Client: The target is a porin family protein.

Target sequence: MKLIKYMLITISLLPMSSLASSSVLDLEKENEELKKECIDGKCSKEKLSKIEENNRSISSVVDRFKFGVAIGYEHYKDSFINEAQIVGSDRIVRISDRQDYKPSIWLETHYIWDGIGEDLGFTHSAPGFYVGARLLGPDSDVFQAFSLGLMWSFKRSALSTPKPEGSIADSINIGVGPVWHRTRVLADGIREGEALPARYDDIQFDEEDEISWMLMVSVGF

Starting minibinder: ESMLRRIFRQFMRDLKEVIKRAKENGMSLIDTAAEVYDIWHRFYEQVEEARRRDDPEFIRRALERNR

Here is the predicted structure of the unmutated complex.
Amino acid sequence: MKLIKYMLITISLLPMSSLASSSVLDLEKENEELKKECIDGKCSKEKLSKIEENNRSISSVVDRFKFGVAIGYEHYKDSFINEAQIVGSDRIVRISDRQDYKPSIWLETHYIWDGIGEDLGFTHSAPGFYVGARLLGPDSDVFQAFSLGLMWSFKRSALSTPKPEGSIADSINIGVGPVWHRTRVLADGIREGEALPARYDDIQFDEEDEISWMLMVSVGF
Amino acid sequence: ESMLRRIFRQFMRDLKEVIKRAKENGMSLIDTAAEVYDIWHRFYEQVEEARRRDDPEFIRRALERNR
């Protein structure tokens, strides 16, 4: 169950990168038909060559999308409530831990507009966009948050320091964008500084969908 | 089980283990990100290798069948 959910999230990130060019979907459909024809004994050298040509065209688009790991500095629209407690015999609610922002870790894929960078006079950096899914944050499970934003990529050639031995890093990227996530709030009727309503045996929380903002720094490959 | 499914399952297992260890042991954010980077890059390399191998194999078999 959870594995299937994570596969769908990862697969969803791949189609989003393909949606930058609808022709990739058309080429994949054409290849599927050509492969069927080859299995059915209606194959030819021309069809096999077309499959290879289509694969190269798909790769030229897909290979423009790069990947990375980001550290995000998320600024939550509403505070995320981590802990609350009941204080005293009057059962007064106190929020004991809340966060307005938190560092987080993200998987991301990104595309770099090298042409725009060159037009602006940059040879070692360029603007781009990213799509990411959160791995480590206030929630209890992976891939519970999503982000799409703009970034500026500084390529390895812009980093005048020699590449450390064994390093695989190709870029450092700085980006900003919205974050779609769930926040954690006190359940209906529960208010800080007031007695817990009698209908509750203990403090209860609700989760709400929220759009917040993130500044991220990623290392790309 | 397909090779891609096995690669993805291993990737998810490695990610969950790193995240669990980071929370339990209080790993620094930088150290956690570095391990995630290695897992992500290894997954990418494994997927790319699987793609490269499958296409040439399909084409070779199709040529043999339609000789």
């Amino acid at each position: 169950m959870k594995l299937i959910k994570y596969m769908l999230i990862t697969i969803s990130l791949l189609p989003m990168s393909s949606l930058a060019s609808s022709s990739v979907l058309d080429l994949e459909k054409e290849n599927e038909e050509l492969k069927k024809e080859c299995i059915d004994g209606k194959c030819s050298k021309e069809k096999l060559s077309k499959i290879e040509e289509n694969n190269r065209s798909i790769s030229s688009v897909v290979d423009r999308f790069k990947f990375g790991v980001a550290i995000g500095y998320e600024h939550y629209k509403d505070s995320f409530i981590n802990e609350a407690q009941i204080v005293g015999s009057d059962r007064i609610v106190r929020i004991s831990d809340r966060q307005d922002y938190k560092p987080s870790i993200w998987l991301e894929t990104h595309y770099i507009w090298d042409g725009i960078g060159e037009d602006l006079g940059f040879t070692h950096s360029a603007p781009g966009f990213y799509v990411g899914a959160r791995l480590l944050g206030p929630d209890s499970d992976v891939f519970q948050a999503f982000s799409l934003g703009l970034m500026w990529s500084f390529k390895r050639s812009a980093l005048s320091t020699p590449k450390p031995e064994g390093s695989i890093a190709d870029s450092i990227n700085i980006g900003v964008g919205p974050v779609w996530h769930r926040t954690r709030v006190l359940a209906d009727g529960i208010r800080e500084g007031e007695a817990l309503p009698a209908r509750y045996d203990d403090i209860q929380f609700d989760e709400e969908d929220e759009i917040s903002w993130m500044l991220m720094v990623s290392v790309g490959f | 089980e397909s090779m891609l499914r096995r690669i993805f399952r291993q990737f998810m297992r490695d990610l969950k283990e790193v995240i669990k260890r980071a929370k339990e042991n209080g790993m620094s954010l930088i150290d956690t990100a570095a391990e995630v980077y290695d897992i992500w890059h290894r997954f990418y390399e494994q997927v790319e290798e699987a793609r490269r191998r499958d296409d040439p194999e399909f084409i070779r078999r199709a040529l043999e069948r339609n000789r």

All structures and binding effects here are inferred by computation, not measured.

What does L63P do to the starting binder?

Consultant: It is predicted to be damaging, so the starting sequence remains the working design. Leu63, in the binder's second helix, rests against target Leu48, whereas proline finds no lasting partner. The binder shifts, and its Phe58 leaves target Lys35 and Ile39. Proline probably distorts the helix, which would explain effects beyond its own position.

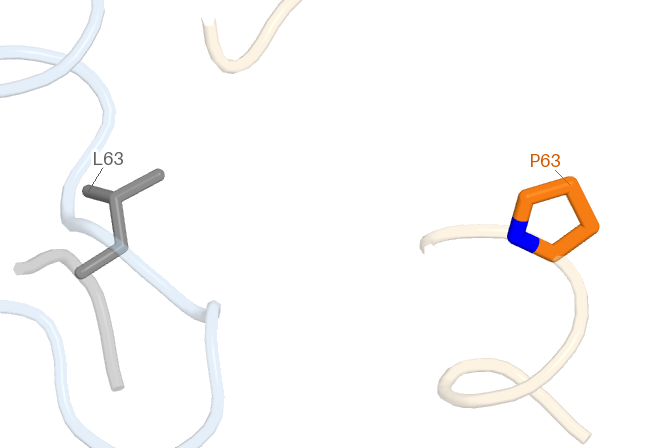
L63P, with the old binder laid onto the new pose, the old side chain gray and the new one orange; target residues are blue in close-ups, but none is near enough here. These views use one predicted model apiece and draw its polar contacts as dashes; the text counts only contacts that most of the models share.

Client: How does W40H fare?

Consultant: Computed binding goes down, and the substitution is dropped. Binder Trp40, in the second helix, lies against target Phe67, Gly68, Leu107 and Phe221 and hydrogen-bonds to the Gly68 backbone. Histidine keeps the other partners but loses Gly68, while binder Lys23 gains a hydrogen bond to the backbone of target Ser140. A small, polar ring probably suits this greasy patch poorly.

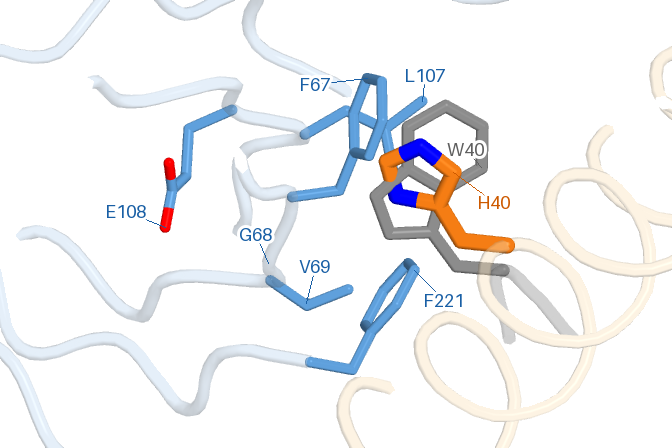
W40H among target Phe67, Gly68, Leu107 and Phe221.

Client: What about F8Q+K16F+I30V?

Consultant: This candidate is predicted to be severely damaging and is set aside. In the binder's first helix, Phe8 and Lys16 both meet target Tyr6, with Phe8 also reaching target Thr10. In the second, Ile30 grazes target Ile71. The altered binder cannot be placed reliably. Losing the Phe8 ring may matter, but the substitutions' effects cannot be separated.

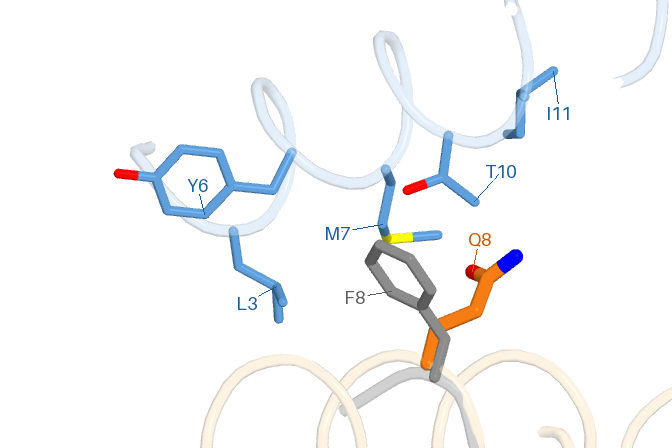
F8Q, with the variant laid onto the earlier design's pose, near target Tyr6, Met7 and Thr10.

Client: And D55Q?

Consultant: It is predicted to be tolerated, with no clear gain, so the working design stands. Binder Asp55, in the second helix, hydrogen-bonds to target Asn55, which glutamine only brushes. Meanwhile binder Phe58 picks up target Ile51, and binder Glu48 no longer sits near the like-charged target Asp63. These changes may offset each other.

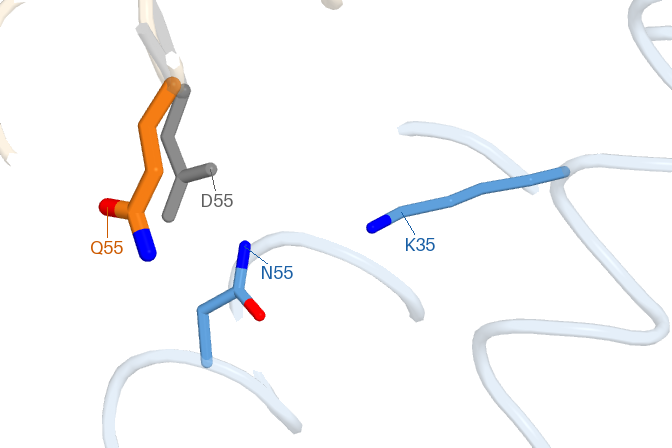
D55Q beside target Lys35 and Asn55.

Client: What happens with W40F?

Consultant: Computed binding goes up, and this becomes the working design. Binder Phe40 still meets target Phe67, Gly68, Leu107 and Phe221, and adds Val69. Like histidine, it gives up the hydrogen bond to Gly68, so that bond appears dispensable. The likelier requirement is a nonpolar ring that fits the patch closely.

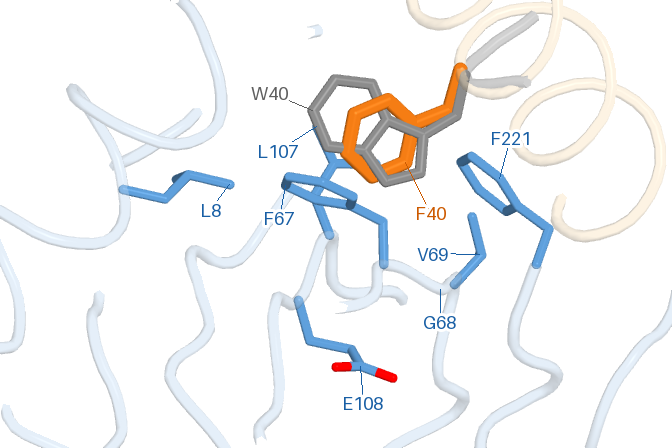
W40F among target Phe67, Gly68, Val69, Leu107 and Phe221.

Client: With Phe40 in the binder, what does D55Q do?

Consultant: Computed binding is about level, and the substitution is not adopted. Here binder Asp55 has a salt bridge to target Lys35 and a hydrogen bond to target Asn55. Neutral glutamine keeps only the hydrogen bond, while binder Asn66 comes against target Cys43. The charge pair does not seem essential.

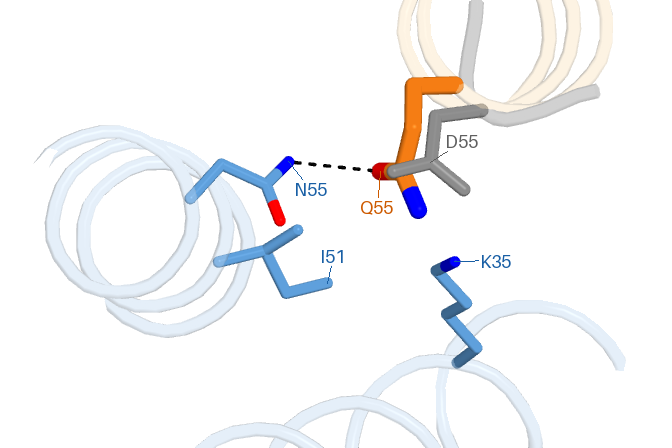
D55Q with target Lys35, Ile51 and Asn55.

Client: How about H41Y?

Consultant: The prediction is that it is tolerated, without enough benefit to carry forward. Histidine and tyrosine at this second-helix position both touch target Ile168 and Phe221. The larger ring finds no new partner, and either seems able to cover that nonpolar surface.

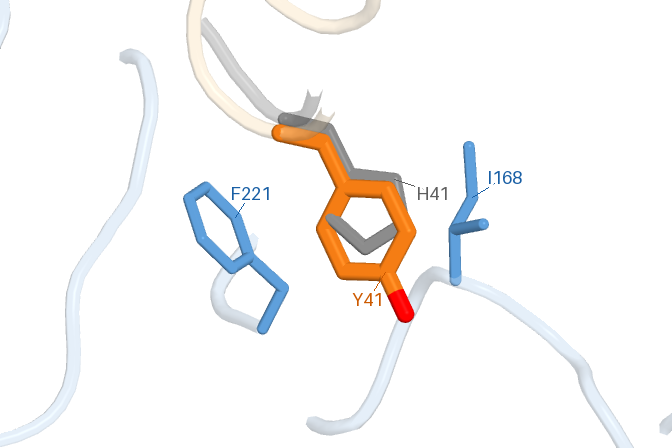
H41Y next to target Ile168 and Phe221.

Client: What comes of I59V?

Consultant: Computed binding hardly moves, so the binder keeps Ile59. This residue, toward the end of the second helix, leans on target Leu48 and Glu52. Valine, similarly branched but one carbon smaller, reaches both, suggesting that the extra carbon contributes little.

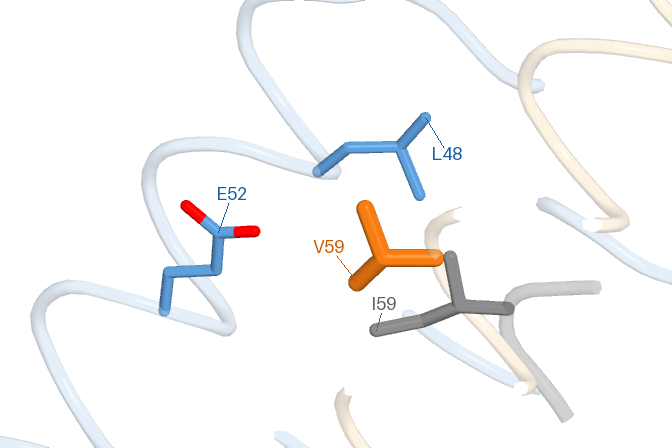
I59V beside target Leu48 and Glu52.

Client: And Y44F?

Consultant: It is predicted to be damaging, and Tyr44 stays in the binder's second helix. Both rings sit against target Phe221, so the contacts do not explain the loss. The substitution removes only a hydroxyl, which apparently helps in some way.

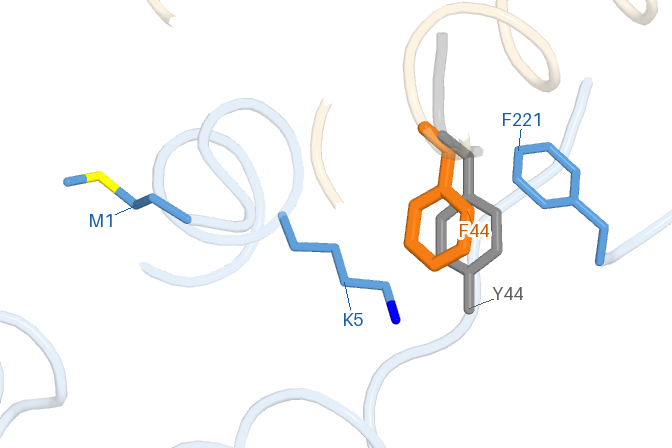
Y44F with target Met1, Lys5 and Phe221.

Client: What is the outcome of F40D+R51E+R65Q?

Consultant: Computed binding goes down sharply, and the candidate is discarded. No dependable bound arrangement emerges. Along the binder's second helix, Arg51 only skims target Ser59, and Arg65 target Cys38 and Ile39, whereas Phe40 sits amid target Phe67, Val69, Leu107 and Phe221. Burying a charged aspartate there is the likeliest problem, although it is not tested alone.

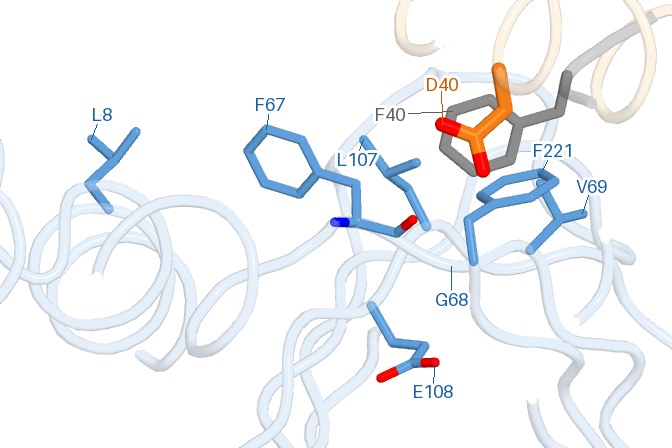
F40D among target Phe67, Val69, Leu107 and Phe221.

Client: What does Y37M do?

Consultant: It is predicted to be highly damaging, so the working design keeps Tyr37. That second-helix residue touches target Val69, Ile168, Val219 and Phe221 and hydrogen-bonds to the backbones of target Ile168 and Gly220. With methionine, the binder's placement becomes uncertain. A flexible chain lacking both ring and hydroxyl presumably cannot provide the same anchor.

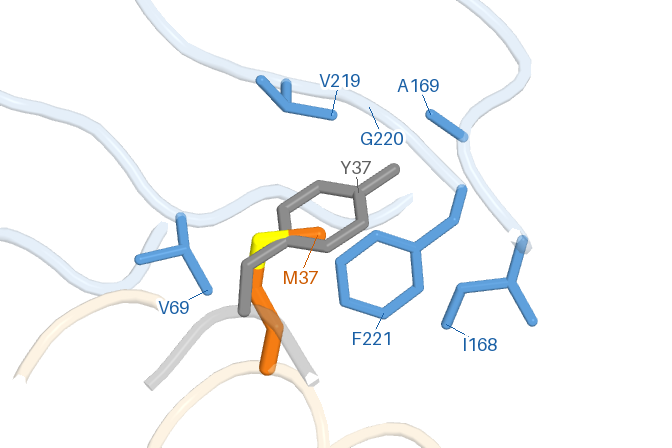
Y37M near target Val69, Ile168, Val219, Gly220 and Phe221.

Client: How does V36A+Q46E+D55Q compare?

Consultant: This candidate is predicted to be advantageous, and all three second-helix substitutions enter the working design. Binder Val36 touches target Val69 and Leu135, while alanine touches only Val69. Binder position 46 has no persistent partner before or after. Binder Gln55 loses the salt bridge to target Lys35 but keeps the hydrogen bond to target Asn55, and the like-charge pairing of binder Glu48 with target Asp63 disappears.

D55Q alone makes little difference, which points to the other substitutions or the combination. Alanine might let the helix settle more comfortably, but its contribution is not isolated.

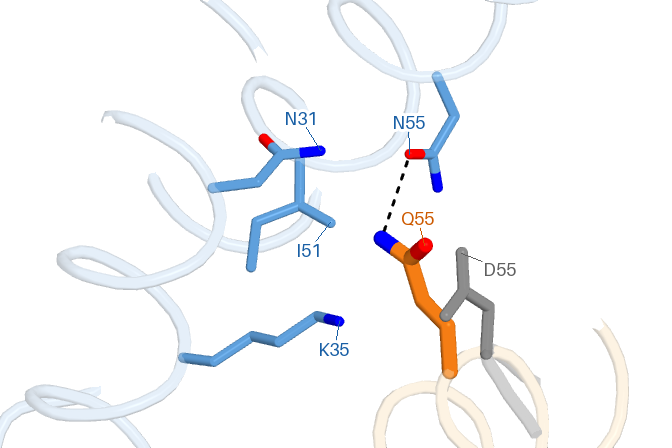
D55Q with target Asn31, Lys35, Ile51 and Asn55.

Client: What about A36F from there?

Consultant: Computed binding goes down steeply, and the binder retains Ala36. Phenylalanine extends beyond target Val69 to Ile105 and Leu135, and binder Arg65 gains a hydrogen bond to the backbone of target Cys38. However, binder Ile19 loses target Leu135. The ring may crowd a surface that both binder helices share, so added contacts need not mean a better fit.

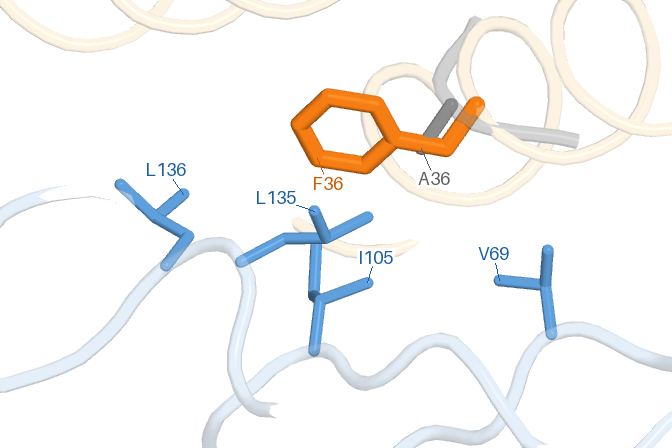
A36F among target Val69, Ile105, Leu135 and Leu136.

Client: And Y37Q?

Consultant: This substitution is predicted to be damaging and is left out. Binder Gln37 still meets target Val69, Ile168 and Val219, but loses Phe221. It hydrogen-bonds to the target backbone at Val219 instead of Ile168 and Gly220. Together with the methionine result, this suggests that the site prefers tyrosine's combination of a broad ring and a polar tip.

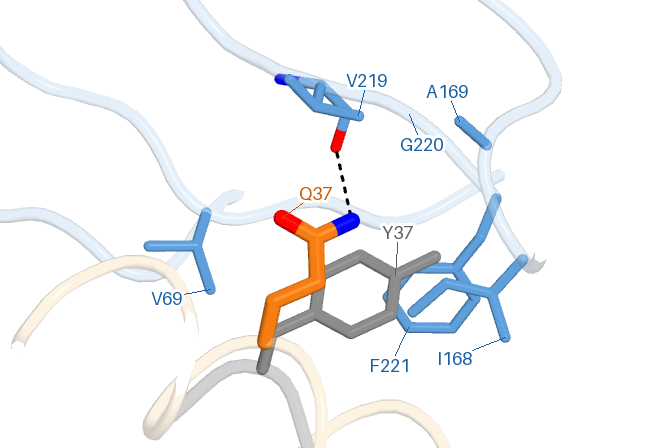
Y37Q near target Val69, Ile168, Val219, Gly220 and Phe221.

Client: What happens with I19V?

Consultant: Computed binding goes up, and Val19 joins the working design. In the binder's first helix, isoleucine contacts target Leu135 and Leu136. Valine keeps Leu135 and exchanges Leu136 for target Val142. The shorter side chain remains hydrophobic and may nestle more easily against this strand and its neighboring loop.

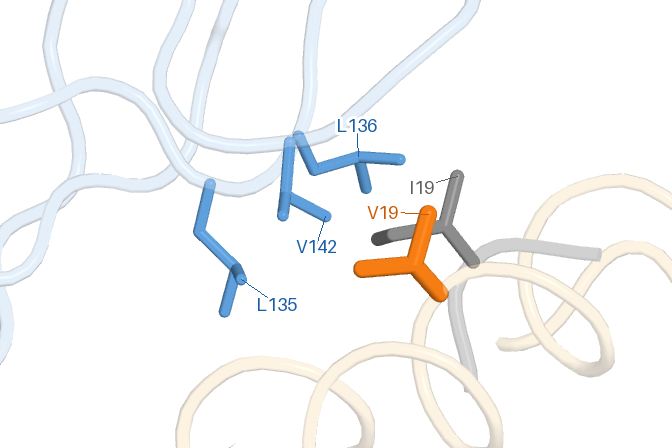
I19V beside target Leu135, Leu136 and Val142.

Client: How does A33V fare?

Consultant: It is predicted to be tolerated but brings no clear gain, so the binder keeps Ala33. Alanine at this second-helix position touches target Ile71, and valine also reaches target Ile105. The extra nonpolar contact apparently adds little.

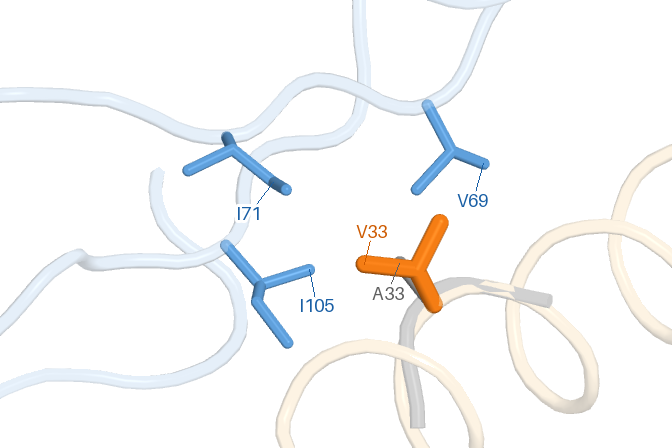
A33V with target Val69, Ile71 and Ile105.

Client: What does H41Y do in this working design?

Consultant: Computed binding again stays about the same, and the substitution is not kept. Binder His41 now touches only target Phe221, while tyrosine also reaches target Ile168. Recovering that contact seems to matter little.

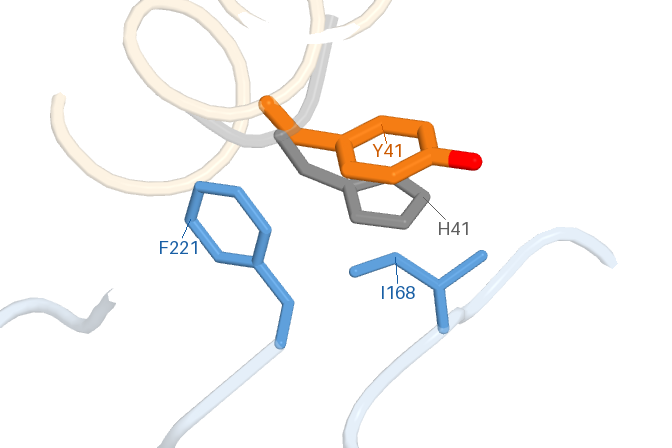
H41Y alongside target Ile168 and Phe221.

Client: And A36Y?

Consultant: It is predicted to be severely damaging, leaving the working design unchanged. Binder Ala36 tucks against target Val69, but with tyrosine there is no trustworthy model of the complex. As with phenylalanine, the probable cause is too little room for an aromatic ring.

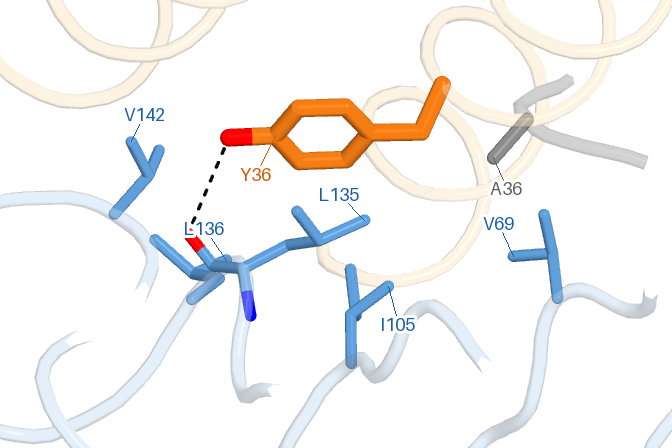
A36Y among target Val69, Ile105, Leu135, Leu136 and Val142.

Client: Which design is best overall?

Consultant: The one carrying I19V+V36A+W40F+Q46E+D55Q. Its predicted binding is far better than the starting binder's, and its interface is modelled with confidence.

Final sequence: ESMLRRIFRQFMRDLKEVVKRAKENGMSLIDTAAEAYDIFHRFYEEVEEARRRDQPEFIRRALERNR

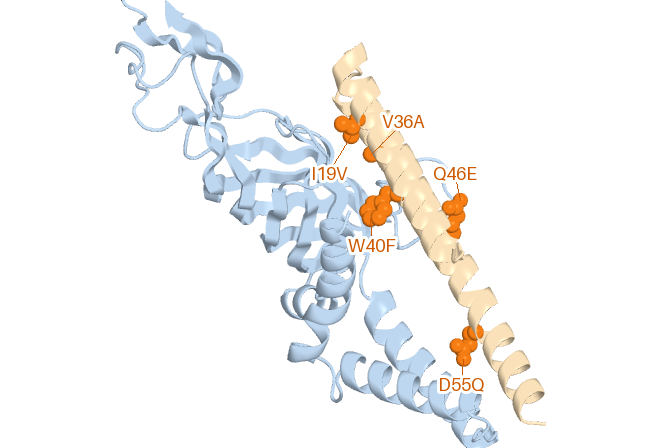
The whole final complex, with the target pale blue, the binder pale orange and the side chains that differ from the start as orange spheres.

Client: So what does this target want from a binder?

Consultant: The predictions favor aromatic anchors on the binder's second helix, facing the hydrophobic target strands around Phe67, Val69, Leu107 and Phe221. Binder position 37 does best with tyrosine, which combines ring packing with a hydrogen bond to the target backbone. Position 40 prefers phenylalanine to tryptophan, and tryptophan to histidine. Position 44 prefers tyrosine to phenylalanine, for reasons that remain unclear.

Beside these anchors, the predictions favor compact nonpolar side chains: valine at binder position 19, against target Leu135 and Val142, and a small residue at binder position 36, although alanine's advantage there appears only in combination. There is more latitude elsewhere in the binder, with alanine or valine at 33, histidine or tyrosine at 41, aspartate or glutamine at 55, and isoleucine or valine at 59.

They argue against bulky rings at binder position 36, removing the ring at 37, polar or probably charged residues at 40, and proline at 63, where leucine meets target Leu48. Throughout, computed binding seems to depend more on how well a side chain fits than on how much of the target it touches.